Engineer: What stands out at this site on the target, a DUF4468 domain-containing protein from Bacteroidota?

Analyst: A phenylalanine that offers its ring from the face of a strand, with a mix of polar and hydrophobic side chains around it. Structures and outcomes here are all computed, not measured: each verdict on binding rests on how a predicted interface is rated.

Engineer: This is the target sequence: MKTLKLFLFTSSVLFLGCSAPKAVVTAPVELIIEKERIINKPFETVWQSTIELLATYNMPIKNLDRASGFIASDYKLVTSDYRQYMICEGASSTFSGKVELANHGGNLNILIKKISEESTKVTINCFWGCVANRYRYASLISTEYVFVSSDRQDCRTSGNLEKAFLDYLSN

And this is the starting design, a helical minibinder of 84 residues: SEILRLLRRLARRVTDPENREIVEGLIRLVRRVRRGIRRGDMSPPELEFVKEFLLDTLEELEREVPDPEARRIIRQAMAAVRRA

The two are predicted to dock like this:
Amino acid sequence: MKTLKLFLFTSSVLFLGCSAPKAVVTAPVELIIEKERIINKPFETVWQSTIELLATYNMPIKNLDRASGFIASDYKLVTSDYRQYMICEGASSTFSGKVELANHGGNLNILIKKISEESTKVTINCFWGCVANRYRYASLISTEYVFVSSDRQDCRTSGNLEKAFLDYLSN
Amino acid sequence: SEILRLLRRLARRVTDPENREIVEGLIRLVRRVRRGIRRGDMSPPELEFVKEFLLDTLEELEREVPDPEARRIIRQAMAAVRRA
């Protein structure tokens, strides 16, 4: 019985050591983001499917150049669920004022290149952004805000839209 | 702009229909990029991606076009893109 209790205590200590927070992966999300893939389909099939997918997402096309395989969508506001697509920094609330983020949106550039008669490379880049609205307190003792400025800023991609596109085109 | 003037000269020298259509596509893209910059609708990350695409496409064209003068124009266009 004493040896069994010692094993249980030793096992508990080992599990606690193995669960140490130092095993947390701190690599930036963009380091693991898949932005390109070889699709086992002919160029024309991938080209048409990409255009159809942009229409499904209601992304207006800005540039469509089949000869070079280049597609650019126009900027679109993402009014709901923007957090699944982008990581925007800079929101704050401090003693001196606040910064609020709004008007989240973005666009895509897509490059489609023939590799062989039955394979095509697709590269997808999302360019996300929002507006930072800056306010200050009217005075040290007031909760009233005074508008200071409004500036556009870039946001990082989560990779979710890129993956959704690549997965769709692969199937 | 210098890039557009060079690309228009290139379009006149390229005889292969497929390569000429690529050059015409680049002209349309550069016009749109200039418009986007004037309107404030071109983010720095997108501009960098477009510059890389322009350079990669021009390098591919340089390998495919046989005309020495067209190749010289392509090299000048690439240099102008790098400066922009």
């Amino acid at each position: 019985m004493k040896t069994l209790k010692l094993f249980l205590f030793t096992s508990s200590v080992l599990f606690l050591g193995c669960s140490a927070p130092k095993a947390v992966v701190t690599a930036p999300v963009e380091l693991i983001i898949e932005k390109e893939r070889i699709i086992n389909k002919p160029f024309e099939t991938v080209w048409q499917s990409t255009i159809e997918l942009l229409a499904t997402y209601n992304m207006p096309i800005k540039n469509l150049d089949r000869a070079s395989g280049f597609i650019a969508s126009d900027y679109k506001l993402v009014t709901s669920d923007y957090r699944q697509y982008m990581i925007c920094e800079g929101a704050s609330s401090t003693f001196s004022g606040k910064v609020e983020l709004a008007n989240h949106g973005g666009n895509l550039n897509i490059l489609i290149k023939k590799i062989s008669e039955e394979s095509t490379k697709v590269t997808i880049n999302c360019f996300w952004g929002c507006v930072a609205n800056r306010y200050r307190y009217a005075s040290l003792i007031s909760t009233e805000y005074v508008f200071v400025s409004s500036d556009r800023q870039d946001c990082r991609t989560s990779g979710n839209l890129e993956k959704a596109f690549l997965d769709y085109l692969s199937n | 702009s210098e890039i557009l003037r060079l690309l228009r000269r290139l379009a006149r020298r390229v005889t292969d229909p497929e390569n000429r259509e690529i050059v015409e596509g680049l002209i349309r893209l550069v016009r749109r990029v200039r418009r986007g910059i004037r309107r404030g609708d071109m983010s720095p990350p997108e501009l960098e991606f477009v510059k890389e695409f322009l350079l990669d496409t021009l390098e591919e064209l340089e390998r495919e076009v046989p005309d020495p003068e067209a190749r010289r124009i392509i090299r000048q266009a690439m240099a102008a893109v790098r400066r922009a």

How does the binder sit?

Analyst: Its second and third helices face the target. From helix 2, Leu29 rests on that ring, the target's Phe70, while Glu21 and Ile22 lie against the target's Ala67. From helix 3, Phe49 and Phe53 also meet Phe70. Salt bridges join the binder's Arg28, Glu46 and Glu60 to the target's Asp65, Lys62 and Lys113, respectively.

Engineer: What happens with aspartate in place of Glu21 in the binder?

Analyst: The prediction is essentially unchanged, so the starting design stays. Glu21 leans on the target's Ala67 but also lies near the like charge of its Asp65. The shorter aspartate only grazes Ala67 and no longer crowds Asp65, so a small contact and a small repulsion may cancel.

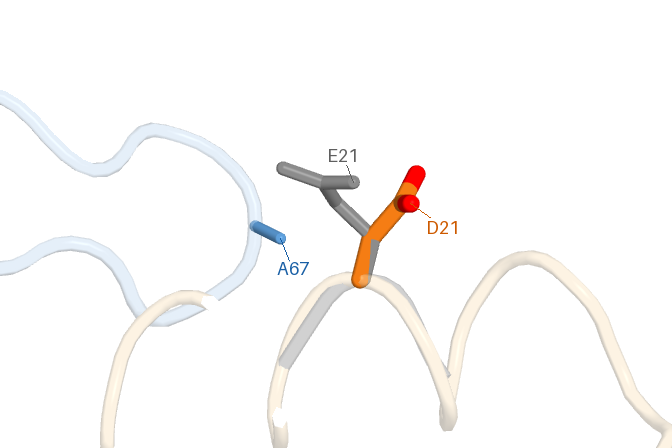
Aspartate in place of Glu21 beside the target's Ala67, with the old side chain gray, the new one orange and target residues blue. Here and below, any dashes link polar atoms that lie close in one sampled model; the text follows the consensus of the predictions, so the two can differ.

Engineer: What about glutamate in place of Pro45 and glutamine in place of Glu48, both in helix 3?

Analyst: That variant is a large predicted loss. Pro45 sits against the target's Phe127 and Asp154, whereas the glutamate makes no lasting contact and the binder adopts another pose. Position 48 has no stable target contact either way. A negative charge near Asp154 could be unwelcome, but the two substitutions are not separated.

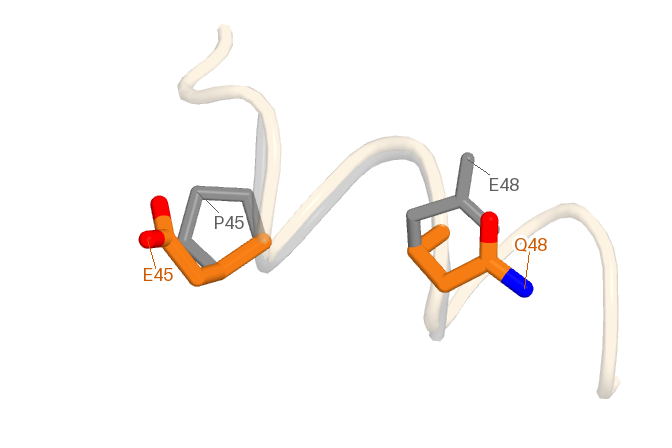
Glutamate in place of Pro45 and glutamine in place of Glu48, with the old binder overlaid on the new pose and no target residue near enough to draw.

Engineer: And arginine in place of Glu46, also in helix 3?

Analyst: The predicted loss is large. Besides its salt bridge to the target's Lys62, Glu46 hydrogen-bonds to Asn107 and lies against Asn109 and Phe127. With arginine, no reliable pose emerges. Reversing the charge presumably turns attraction to the lysine into repulsion.

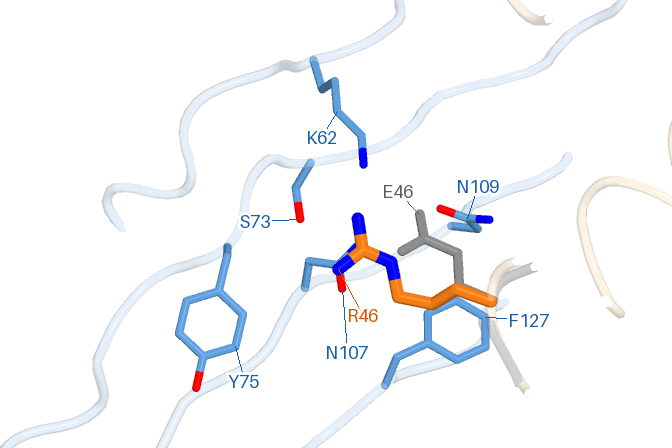
Arginine in place of Glu46, overlaid on the earlier pose near the target's Lys62, Asn107, Asn109 and Phe127.

Engineer: How does the binder fare with phenylalanine in place of Leu29 and aspartate in place of Ser43?

Analyst: It takes a heavy predicted loss, and its placement becomes uncertain. Leu29 fits against the target's Phe70, where a rigid ring may be too bulky. Ser43, in a loop, brushes the target's Phe127 and Asp154, so aspartate might bring like charges together. Either could be responsible.

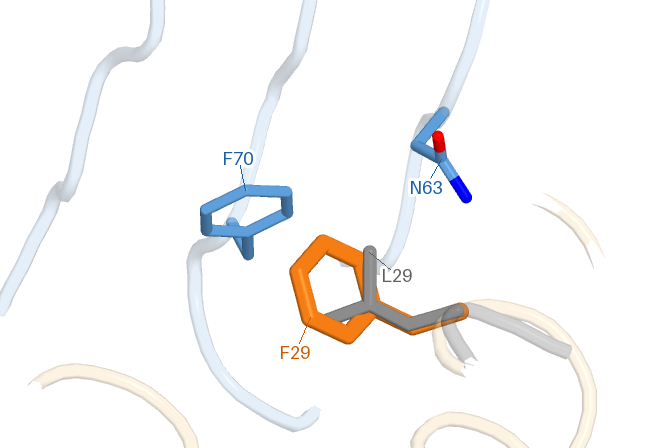
Phenylalanine in place of Leu29, set on the earlier pose beside the target's Asn63 and Phe70.

Engineer: Suppose it has glutamine in place of Glu46 and isoleucine in place of Phe53.

Analyst: A large predicted loss follows, with no dependable pose. Glutamine keeps glutamate's shape but lacks the charge for a salt bridge to the target's Lys62. Isoleucine removes the flat ring that covers the target's Ser68, Phe70 and Leu111. Their shares of the loss are unknown.

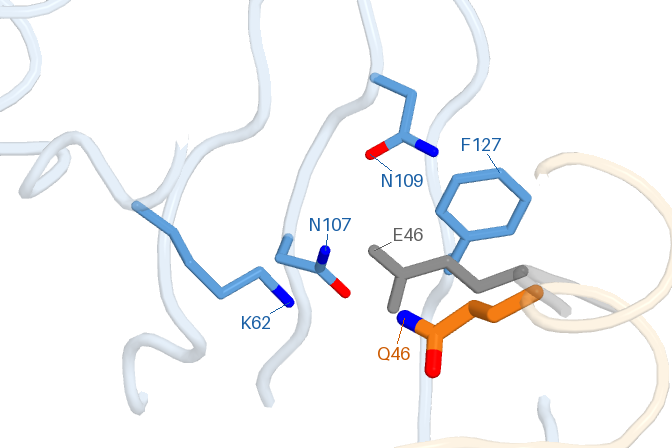
Glutamine in place of Glu46, overlaid on the earlier pose among the target's Lys62, Asn107, Asn109 and Phe127.

Engineer: What does glycine in place of Leu26 do in helix 2?

Analyst: It brings a large predicted loss. Leu26 only skims the target's Asp65, yet without it the binder finds no convincing position. The contacts do not explain that. Glycine favors helices poorly, and the leucine may support the binder's own core, so the damage could be internal.

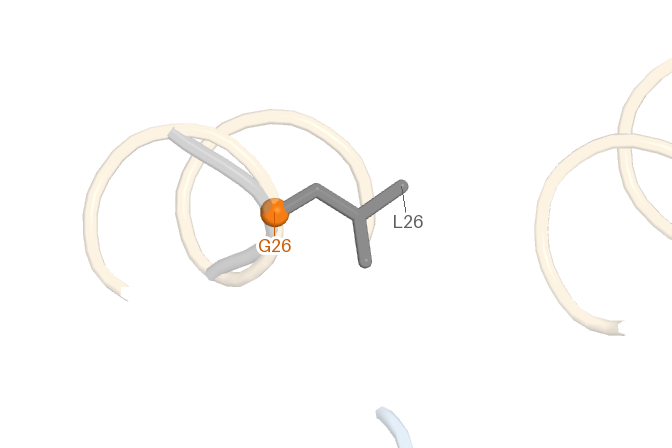
Glycine in place of Leu26 on the earlier pose, with no target residue close enough to show.

Engineer: How about methionine in place of Leu29 with alanine in place of Phe53?

Analyst: Together they give a steep predicted loss. Both original side chains press on the target's Phe70, and the variant has no trustworthy pose. Methionine is hydrophobic but more flexible than leucine, while alanine is too short to replace a ring. Thinner cover over Phe70 is plausible, though neither substitution is isolated.

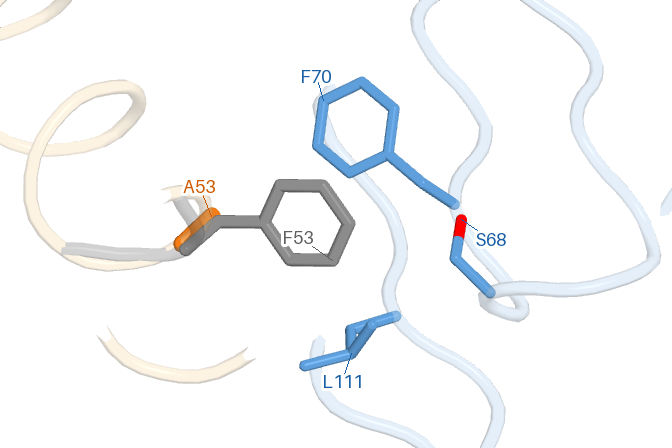
Alanine in place of Phe53, set on the earlier pose facing the target's Ser68, Phe70 and Leu111.

Engineer: And arginine in place of Ile37 with glutamine in place of Glu46?

Analyst: Here the predicted loss is large, and the docking is unresolved. Ile37, in helix 2, has no consistent contact with the target, although a charge there could disturb the binder's fold. Glutamine again removes the charge facing the target's Lys62. That recurrence is suggestive, but glutamine has not appeared alone.

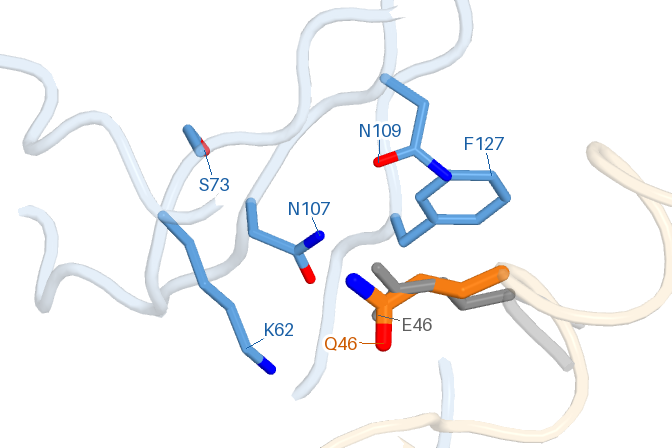
Glutamine in place of Glu46, with the target's Lys62, Ser73, Asn107, Asn109 and Phe127.

Engineer: What comes of leucine in place of Ile22 and histidine in place of Phe53?

Analyst: A clear predicted gain, and this becomes the best design so far. Leu22 keeps the contact with the target's Ala67 and also reaches Ser68. His53 still lies on the target's Phe70 and Leu111, and it adds a hydrogen bond to Ser68. Elsewhere, the binder's Phe49 picks up the target's Thr123, and the salt bridge from Glu60 to Lys113 disappears. A ring with polar nitrogens seems suited to this partly polar patch, but the credit belongs to the pair.

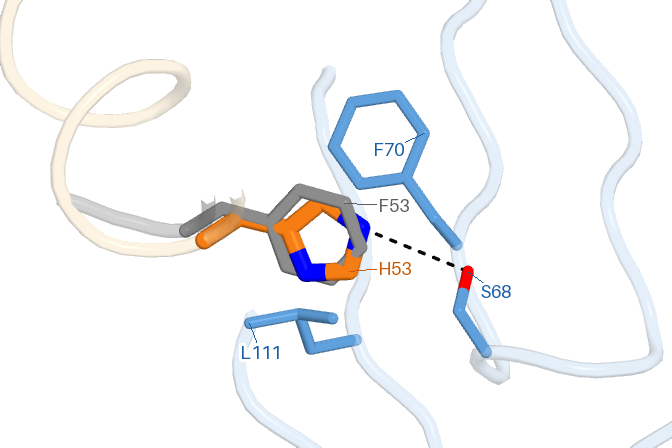
Histidine in place of Phe53, with the target's Ser68, Phe70 and Leu111.

Engineer: With both carried forward, what about leucine in place of Phe49?

Analyst: That single substitution produces a large predicted loss. Phe49 spreads across the target's Phe70, Asn109, Thr123, Asn125 and Phe127, and the leucine variant cannot be placed with confidence. Hydrophobicity alone appears insufficient: spanning these strands probably takes a broad, flat ring.

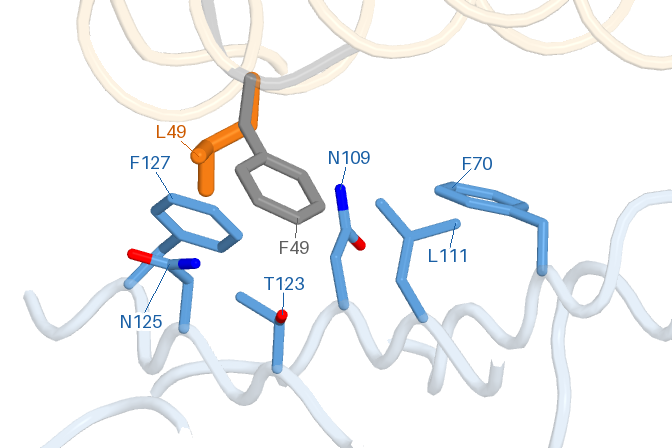
Leucine in place of Phe49, overlaid on the earlier pose by the target's Phe70, Asn109, Leu111, Thr123, Asn125 and Phe127.

Engineer: Take aspartate in place of Gly25 and alanine in place of Leu29, a turn apart in helix 2.

Analyst: Against the best design so far, it is a severe predicted loss, without a settled pose. Gly25 lies just within reach of the target's Asp65, so aspartate adds bulk and a like charge there. Alanine gives up leucine's reach toward the target's Phe70. Both could contribute.

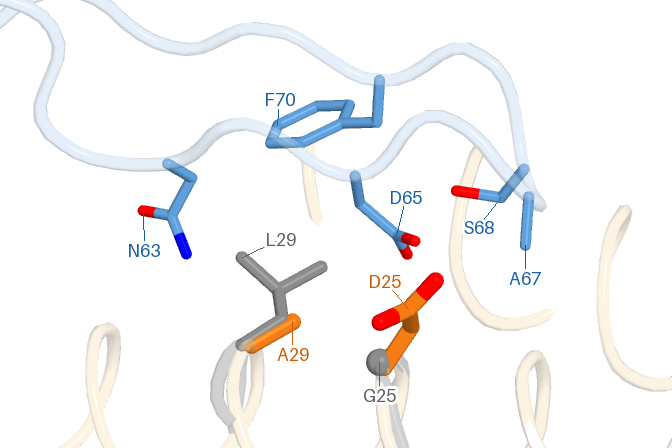
Alanine in place of Leu29 and aspartate in place of Gly25, set on the earlier pose near the target's Asn63, Asp65 and Phe70.

Engineer: What does threonine in place of Arg28 do?

Analyst: It yields a plain predicted gain and is kept in the best design so far. The starting salt bridge has already faded, leaving Arg28 only glancing off the target's Asn63 and Asp65. Threonine just brushes Asn63. The binder's Glu21 is no longer close to Asp65, and its Arg32 stops leaning on the target's Lys62. Easing that like-charge contact may help, but the contacts give no firm explanation.

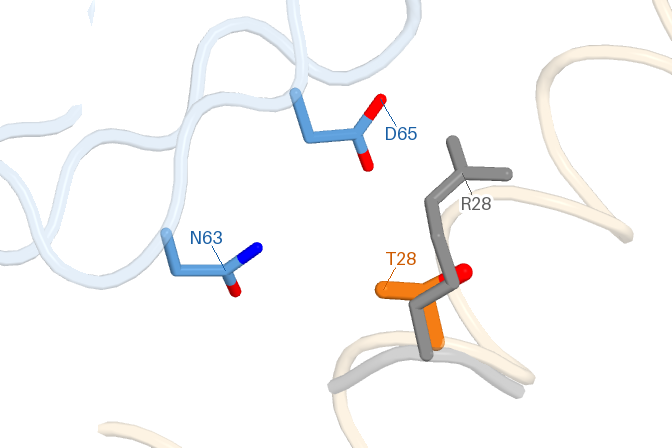
Threonine in place of Arg28, near the target's Asn63 and Asp65.

Engineer: From there, what of isoleucine in place of Leu26 and glutamate in place of Leu29?

Analyst: The result is a large predicted loss, with no credible pose. Glutamate would put a charge against the target's Phe70, where leucine offers a hydrocarbon surface. Position 26 hardly meets the target's Asp65, but isoleucine branches nearer the backbone and could strain the binder's packing. The effects cannot be told apart.

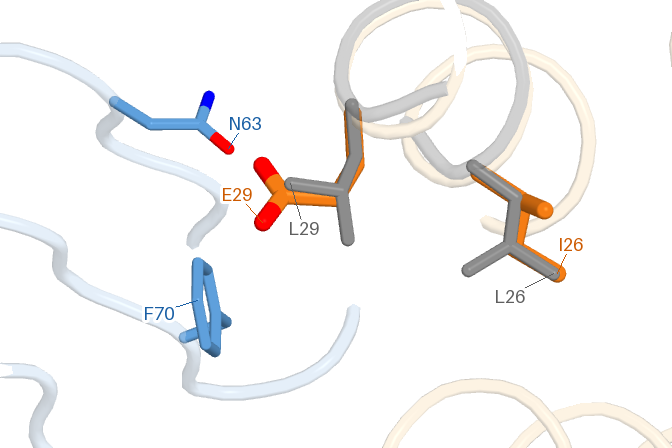
Glutamate in place of Leu29 and isoleucine in place of Leu26, overlaid on the earlier pose by the target's Asn63 and Phe70.

Engineer: And valine in place of Leu22?

Analyst: The prediction holds about level, so leucine stays. Valine still touches the target's Ala67 but falls short of Ser68. That extra reach seems to matter little, which hints that histidine supplied more of the earlier paired gain.

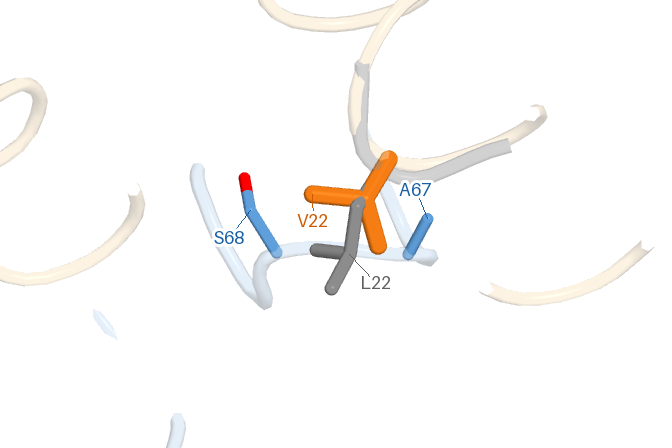
Valine in place of Leu22, beside the target's Ala67 and Ser68.

Engineer: What happens with threonine in place of Glu46?

Analyst: Predicted binding suffers a large loss, and no firm pose remains. Threonine is neutral and short, so it cannot form the salt bridge to the target's Lys62 and probably cannot reach Asn107. Merely avoiding a positive charge here is apparently not enough.

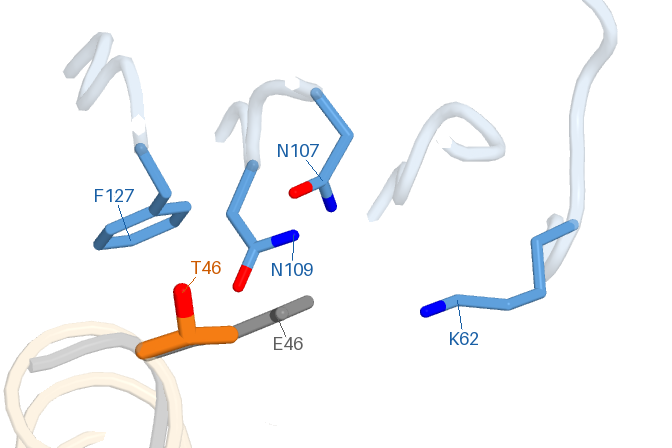
Threonine in place of Glu46, set on the earlier pose with the target's Lys62, Asn107, Asn109 and Phe127.

Engineer: How does arginine in place of Glu46 do in the best design so far?

Analyst: As in the starting design, it causes a large predicted loss and leaves the pose undetermined. The substitutions kept elsewhere do not compensate. Every replacement tried here removes the carboxylate that pairs with the target's Lys62 and bonds to Asn107, the likeliest common cause.

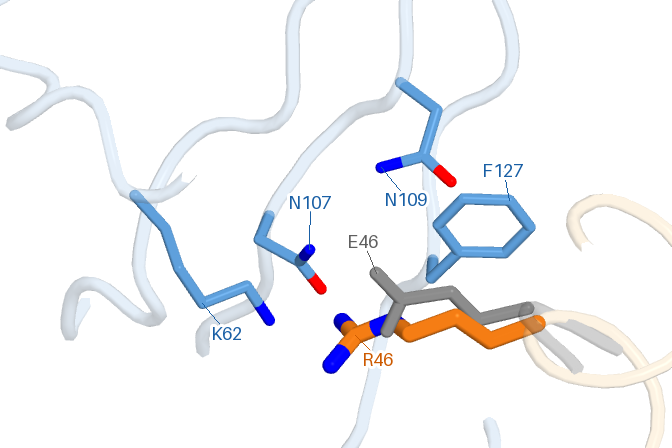
Arginine in place of Glu46, overlaid on the earlier pose facing the target's Lys62, Asn107, Asn109 and Phe127.

Engineer: Which design is best overall?

Analyst: The one with leucine in place of Ile22, threonine in place of Arg28 and histidine in place of Phe53. It shows a large predicted gain over the start, and its interface is modelled with confidence.

Its sequence is: SEILRLLRRLARRVTDPENRELVEGLITLVRRVRRGIRRGDMSPPELEFVKEHLLDTLEELEREVPDPEARRIIRQAMAAVRRA

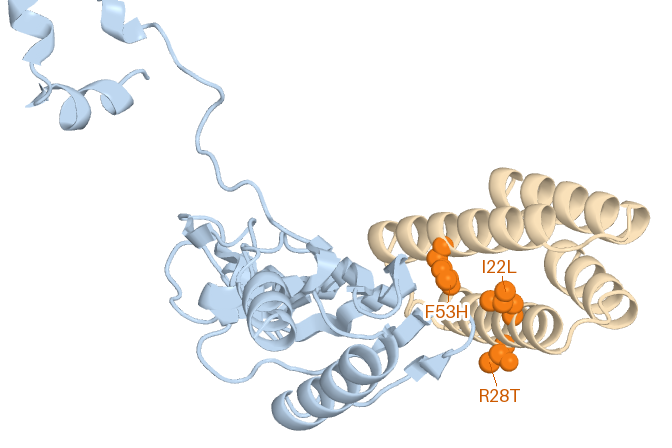
The whole final complex, with the target pale blue, the binder pale orange and the side chains that differ from the start as orange spheres.

Engineer: So what does this target want from a binder?

Analyst: The predictions most clearly favor two residues in helix 3: glutamate at 46, engaging the target's Lys62 and Asn107, and phenylalanine at 49, spanning its strands from Phe70 to Phe127. They also favor histidine at 53, bonding to the target's Ser68, leucine at 29 against its Phe70, and proline at 45 against its Phe127, though those positions change only in paired substitutions.

Along helix 2, leucine or valine at 22 suits the target's Ala67, either acidic residue serves at 21, and threonine is preferred to arginine at 28. Arg32 holds a hydrogen bond to the backbone of the target's Lys62, but is never varied.

The predictions argue against removing the negative charge at 46, trading the ring at 49 for leucine, or putting glycine at 26. More tentatively, they discourage new acidic side chains near the target's Asp65 and Asp154, and charged or very small ones facing its Phe70.